# Nanobody variants against a Stenotrophomonas integrase

The target is an integrase from Stenotrophomonas: MAAPLKPKEKAALLAAHGASDHTLHRTANGFAPSNRPEKLFTRRVMNWLDERVLIRYDDPQLPRKATLTDLGLAAAEAEIAKARDLALTA

The starting nanobody, numbered sequentially, is: ELQLVESGGGLVQAGGSLTVSCAASGFSDSDATMGWSRQAPGKERELVAGITLDGITFYADTVKGRFTISRDNAKNTLYLQMNSLKPEDTAMYYCARYTSRGGGGGYYVYWGQGTQVTVSG

Structure prediction before any mutation:
Amino acid sequence: MAAPLKPKEKAALLAAHGASDHTLHRTANGFAPSNRPEKLFTRRVMNWLDERVLIRYDDPQLPRKATLTDLGLAAAEAEIAKARDLALTA
Amino acid sequence: ELQLVESGGGLVQAGGSLTVSCAASGFSDSDATMGWSRQAPGKERELVAGITLDGITFYADTVKGRFTISRDNAKNTLYLQMNSLKPEDTAMYYCARYTSRGGGGGYYVYWGQGTQVTVSG
């Protein structure tokens, strides 16, 4: 029925959620939140999120920023709530 | 012509159940990411539930465990089954279809006109 978010895609949503601007910024080595530049996500992971409209890119030809959409924000918050619920029942 | 048409809203007693539907037409990609949002008078529109093109679902905390989003791609129809309804669920419910513009950047949201759900009691 419902499929879970894959680990890297979930991690990218949560990293964007944790940044104050809800944005992952392009670097030489991938996309990262400005507050955790070592948390790198590949273009493939970012494109997966974009295709599902969980993030939006800023530039149609050369993306430099990927920001959570309203849908992406809700998905990240749902994952946080799911993690809390699982911890309480474990 | 691109259209989203919601139906199934109405008046229901607290504790009751209701299903709202959203029929999509004119879209070339039958399995796009879609969702339900609601807006009560004096409040901001809030996302209630979403479903990705590949079937991943997620819910607002306020409806988790009570509402179920689903889709029938053959009928291009999105559903929201609402159980254990409360007066605070009273709102206009809007269907949304999310379209990535790909190389055009950004995204677009197509909204329906909404269907009213009123929970009394």

All structures and binding effects described here are computed predictions rather than measurements.

## CDR3 and the target surface near D50

Round 1 makes the swap G105F in the binder's CDR3, where glycine only grazes target Y57 and P60. Predicted binding is essentially unchanged, and the starting design remains the incumbent. The new ring lies against target D58 and D59, whose charged side chains probably offer little to a hydrophobic partner.

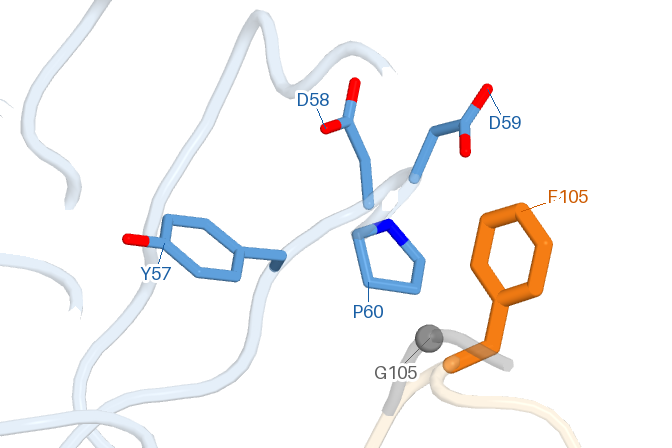
G105F near target Y57, D58, D59 and P60, with the old residue gray, the new one orange and target residues blue. Dashes in these pictures mark polar contacts in a single prediction; only those that persist from model to model count as bonds in the text.

Round 2 tries S100R, replacing a CDR3 serine that hydrogen-bonds to target D50. The variant outperforms the start in silico and becomes the incumbent. Arginine forms a salt bridge with D50 and rests against both it and target E51. Fuller engagement of this acidic stretch of helix is the likely benefit.

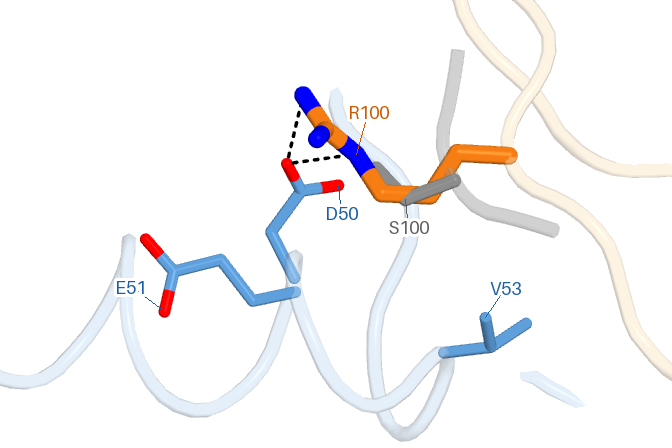
S100R beside target D50, E51 and V53.

Round 3 combines Y59W in CDR2 with Y98V in CDR3. Binder Y59 scarcely reaches target A78, whereas Y98 sits against target V53 and L71. Predicted binding is far weaker, and both swaps are discarded. The model cannot place this variant reliably. Valine may leave a hydrophobic patch uncovered, or the bulky tryptophan may disturb CDR2.

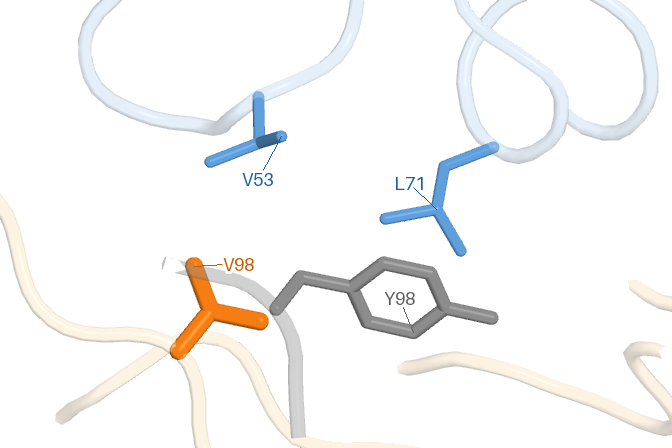
The Y98V site with target V53 and L71.

Round 4 pairs S28T, at a CDR1 position with no lasting target contact, with T99G, at a CDR3 position that brushes target V53. The result is level with the incumbent, which stays. T28 remains unengaged and G99 still brushes V53, suggesting that neither original side chain contributes much.

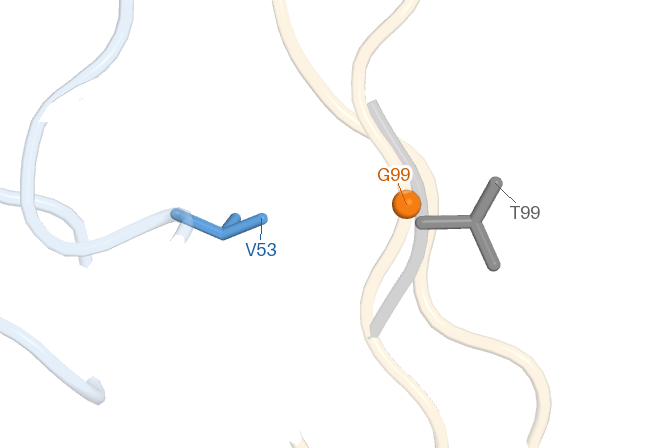
T99G next to target V53.

## CDR1, CDR2 and the target's helices

Round 5 introduces T33N in CDR1 and Y107N in CDR3. Binder T33 hydrogen-bonds to the backbone of target R52 and contacts R52 and L71. Binder Y107 lies against target V53, R56 and T69 and bonds to the D70 backbone. By the model, the variant is more likely to bind, so both swaps carry forward.

N33 keeps contact with R52 but bonds to the backbone of target E51, while N107 makes no persistent contact. The relocated hydrogen bond may outweigh the lost tyrosine contacts, although the paired swaps cannot be credited separately.

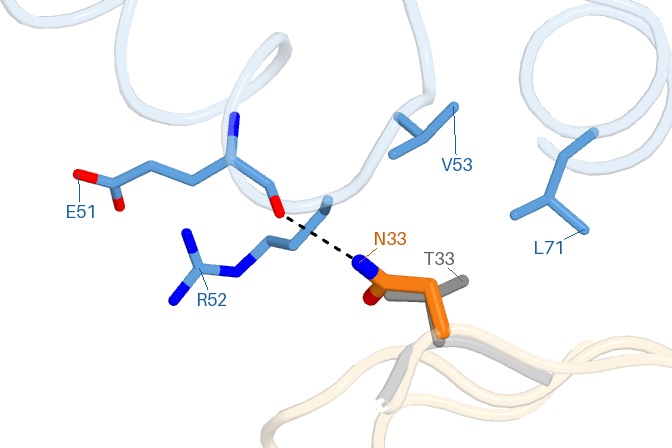
T33N among target E51, R52, V53 and L71.

Round 6 tests T57W with R100H. Binder T57, in CDR2, lightly touches target A2, and R100 holds its salt bridge to target D50. The pair underperforms in silico and is dropped. W57 meets target M1 and A2, while H100 still contacts D50 and E51, with a hydrogen bond to D50 replacing the bridge. Either ring could be an awkward fit, but the contacts do not reveal which.

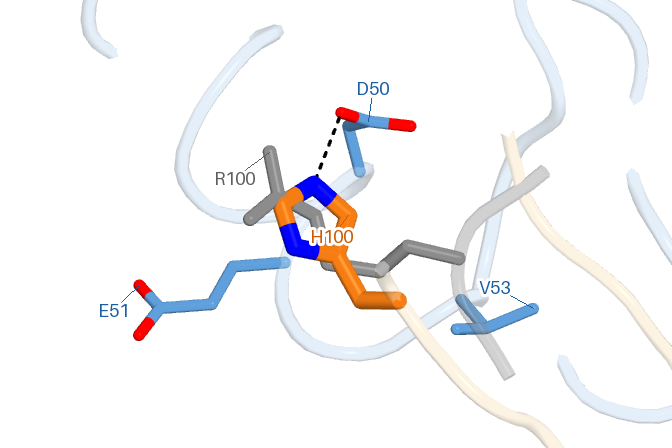
R100H with target D50, E51 and V53.

Round 7 makes I56F in CDR2, where isoleucine nestles against target A3, L5 and W48. Predicted binding holds steady, and I56 is retained. Phenylalanine contacts target P4 and L5 instead, apparently trading one set of nonpolar contacts for a comparable one.

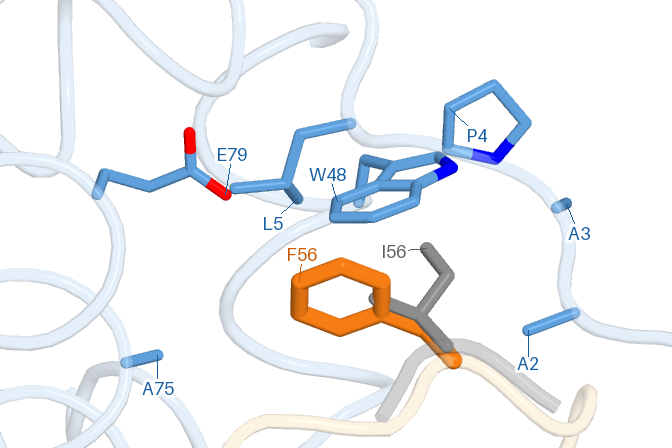
I56F with target A2, A3, P4, L5, W48, A75 and E79.

In round 8, F58Y adds a hydroxyl to the CDR2 ring that rests on target L71, A74 and A75. The model finds this variant far less likely to bind, so F58 stays. No dependable bound arrangement emerges. A plausible explanation is that this nonpolar helix face has neither room nor a hydrogen-bond partner for the hydroxyl, which would have to shed water without compensation.

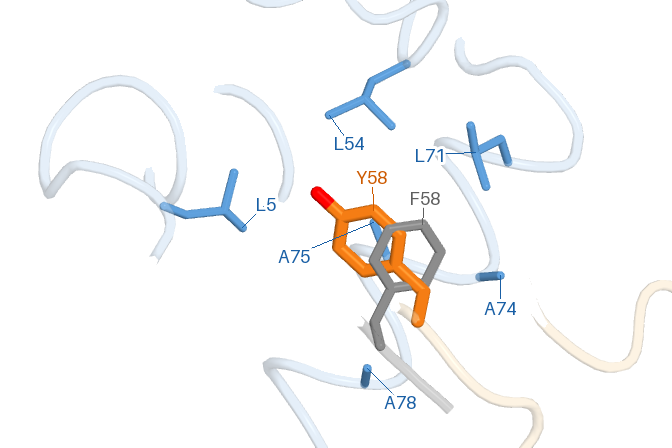
The F58Y site with target L5, L54, L71, A74, A75 and A78.

## The interface rim and target D50

Round 9 places G102R in CDR3, where glycine just skims target P60. The variant ties with the incumbent in silico and is not kept. Arginine finds no stable partner on the target and presumably faces solvent.

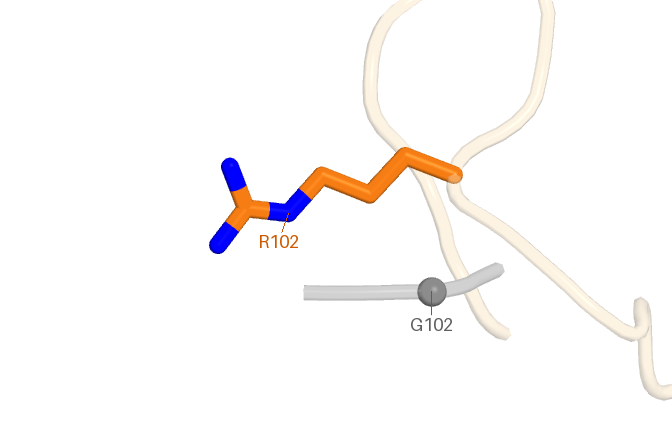
G102R with the old binder overlaid on the new pose and no target residue near enough to draw.

Round 10 tries R100N, removing the binder charge that pairs with target D50 and shortening the side chain that reaches E51. Predicted binding is about the same, and R100 remains. Asparagine hydrogen-bonds to both the side chain and the backbone of D50. Positive charge therefore seems dispensable if a neutral residue holds D50 more fully than serine does.

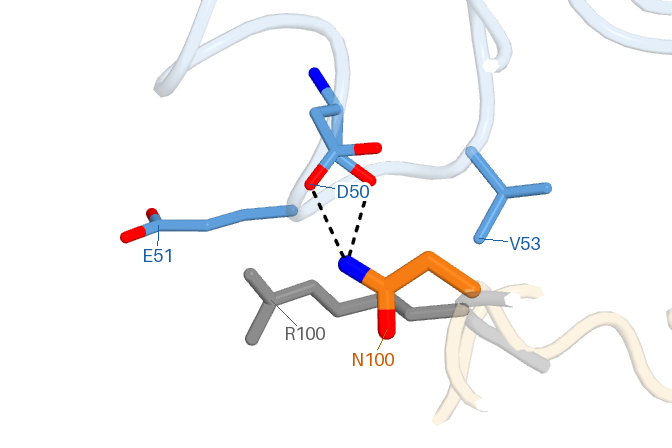
R100N alongside target D50, E51 and V53.

Round 11 makes D31T at a CDR1 position with no sustained target contact. By the model, binding is about as likely as before, so the incumbent stands. Threonine is equally unengaged, and binder L53 loses its contact with target R52 at no evident cost.

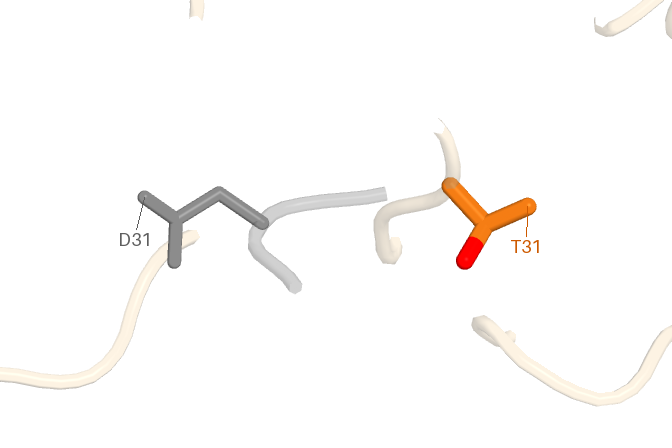
D31T with the old binder superimposed on the new pose and no target residue within drawing range.

## Around target E51 and R52

Round 12 changes adjacent CDR2 residues through L53N and D54Q. Both originals press against target R52, and D54 also forms a salt bridge with it. The variant underperforms badly in silico and is rejected. Its placement is too uncertain to assign contacts. Arginine offers a hydrocarbon stem and a charged tip, and these swaps plausibly remove a partner for each, though their separate costs are unknown.

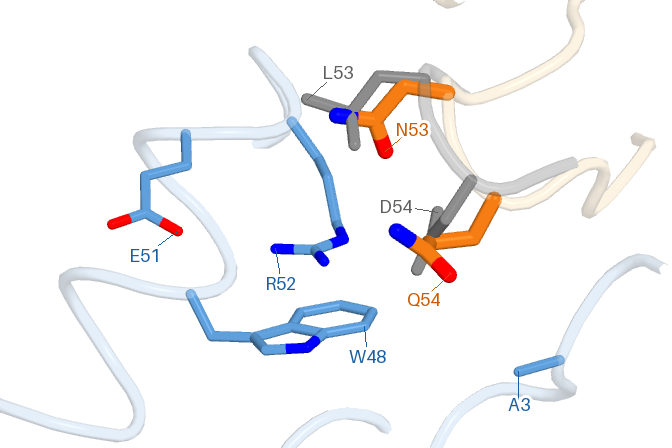
The L53N and D54Q sites with target A3, W48, E51 and R52.

Round 13 alters only the aspartate that pairs with target R52, through D54W. Predicted binding is much weaker, and D54 stays. The binder shifts, with W54 lying against target P4, L5, W48 and L54 and hydrogen-bonding to E79. Binder N33 loses its bond to target E51, and binder L47 leaves target L71. The new hydrophobic contacts apparently cannot repay the lost salt bridge and the displacement.

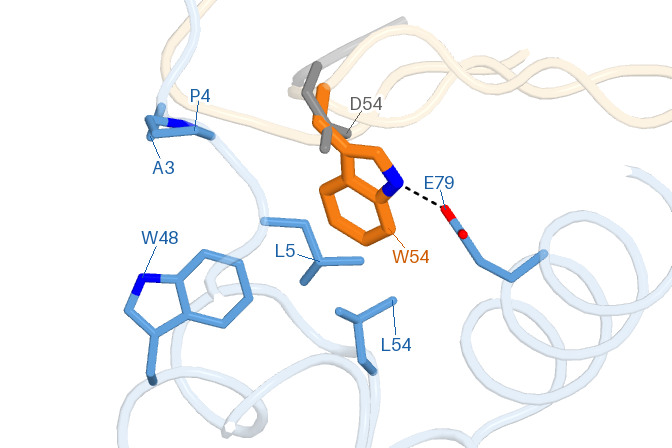
D54W with the old binder laid over the new pose, showing target A3, P4, L5, W48, L54 and E79.

Round 14 combines N33S and R100K. Binder N33 bonds to the target's E51 backbone and touches R52, while R100 engages target D50 and E51. The pair performs comparably in silico, leaving the incumbent in place. S33 bonds to the R52 backbone, and K100 forms salt bridges with D50 and E51. Each seems to offer a workable alternative to the polar contact it replaces.

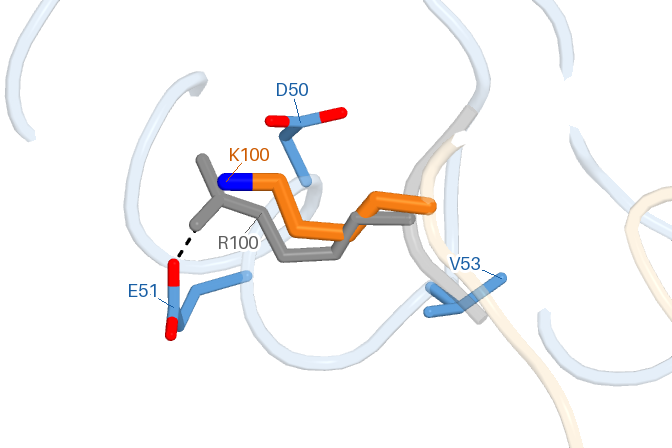
R100K, made together with N33S, near target D50, E51 and V53.

## The L71 face and the CDR3 contacts

Round 15 joins F58A with R101D. Binder F58 covers target L71, A74 and A75, while R101 in CDR3 only glances off target R56 and Y57. The variant is less likely to bind, by the model, and is set aside.

A58 keeps A74 and A75 but loses L71, and D101 has no settled contact. The binder also shifts, separating its Y98 from L71 and breaking the salt bridge between framework K64 and target D85. Loss of the ring is a likely cause, but the charge reversal may contribute.

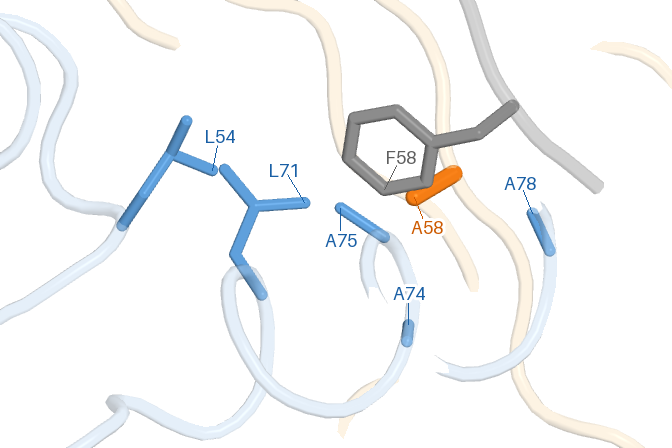
F58A facing target L54, L71, A74, A75 and A78.

Round 16 makes D29V and D31T in CDR1 together with N107Y in CDR3. None of the outgoing residues touches the target consistently. Predicted binding is stronger, and all three swaps enter the incumbent.

The restored Y107 again lies against target V53, R56 and T69 and bonds to the D70 backbone, while V29 and T31 stay unengaged. Tyrosine is the most plausible contributor, especially as D31T alone changes little. However, no variant isolates it, and removing negative charge from CDR1 may also help.

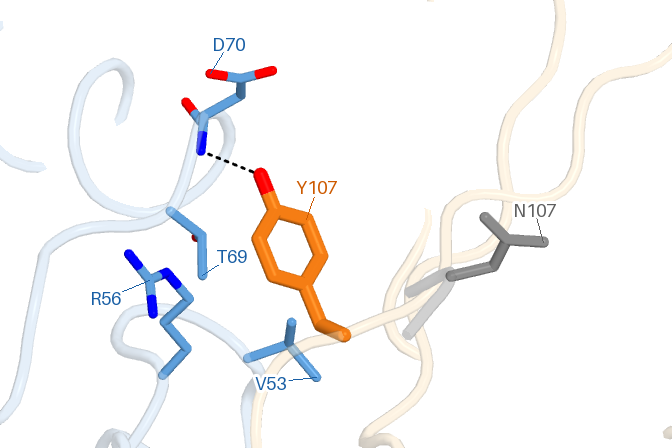
N107Y with the old binder aligned on the new pose, showing target V53, R56, T69 and D70.

Round 17 tests R100K alone, replacing the arginine that contacts target D50 and E51. Predicted binding barely moves, so R100 is kept. Lysine no longer rests on E51 but preserves the salt bridge to D50, which appears sufficient.

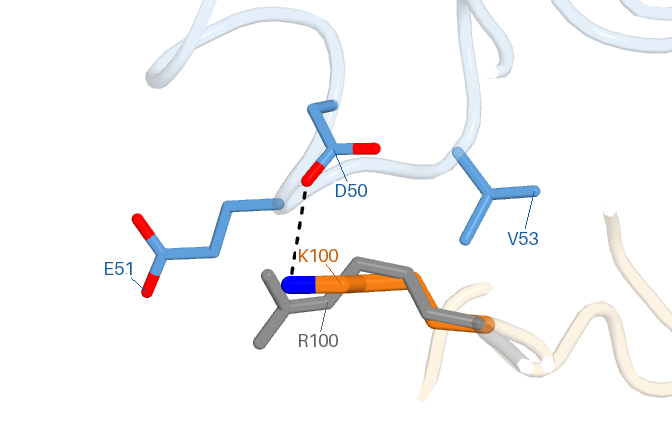
R100K as a single swap beside target D50, E51 and V53.

## The interface as a whole

The best design is the incumbent from round 16, which carries D29V, D31T, T33N and S100R. It far outperforms the start in silico, and its interface is predicted with confidence.

Its sequence is: ELQLVESGGGLVQAGGSLTVSCAASGFSVSTANMGWSRQAPGKERELVAGITLDGITFYADTVKGRFTISRDNAKNTLYLQMNSLKPEDTAMYYCARYTRRGGGGGYYVYWGQGTQVTVSG

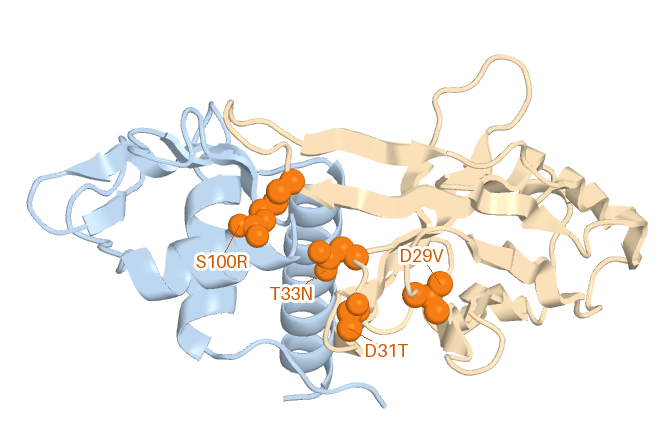
The whole final complex, with the target pale blue, the binder pale orange and side chains that differ from the start as orange spheres.

The predictions favor a binder that combines polar contacts to target D50, E51 and R52 with nonpolar cover around target L71. At binder position 100, arginine, lysine and asparagine serve about equally, so a good hold on D50 seems to matter more than charge. Target R52 is best met by acidic binder D54, supported by T52 and L53. A small hydrogen-bonding residue such as binder N33 suits the adjacent target backbone.

On the nonpolar face, the predictions favor binder F58 against target L71, A74 and A75, and either isoleucine or phenylalanine at binder position 56. Binder Y98 and Y107 appear worth keeping around target V53, although that evidence comes from combined swaps. Framework D61 and K64 add modelled salt bridges to target R84 and D85, which no swap tests directly.

The clearest changes to avoid are a hydroxyl on the ring at binder position 58 and a bulky aromatic in place of D54. Paired swaps also caution against shrinking F58 or Y98, or replacing L53 and D54 with neutral amides. The larger side chains tried at rim positions 102 and 105 bring no predicted gain.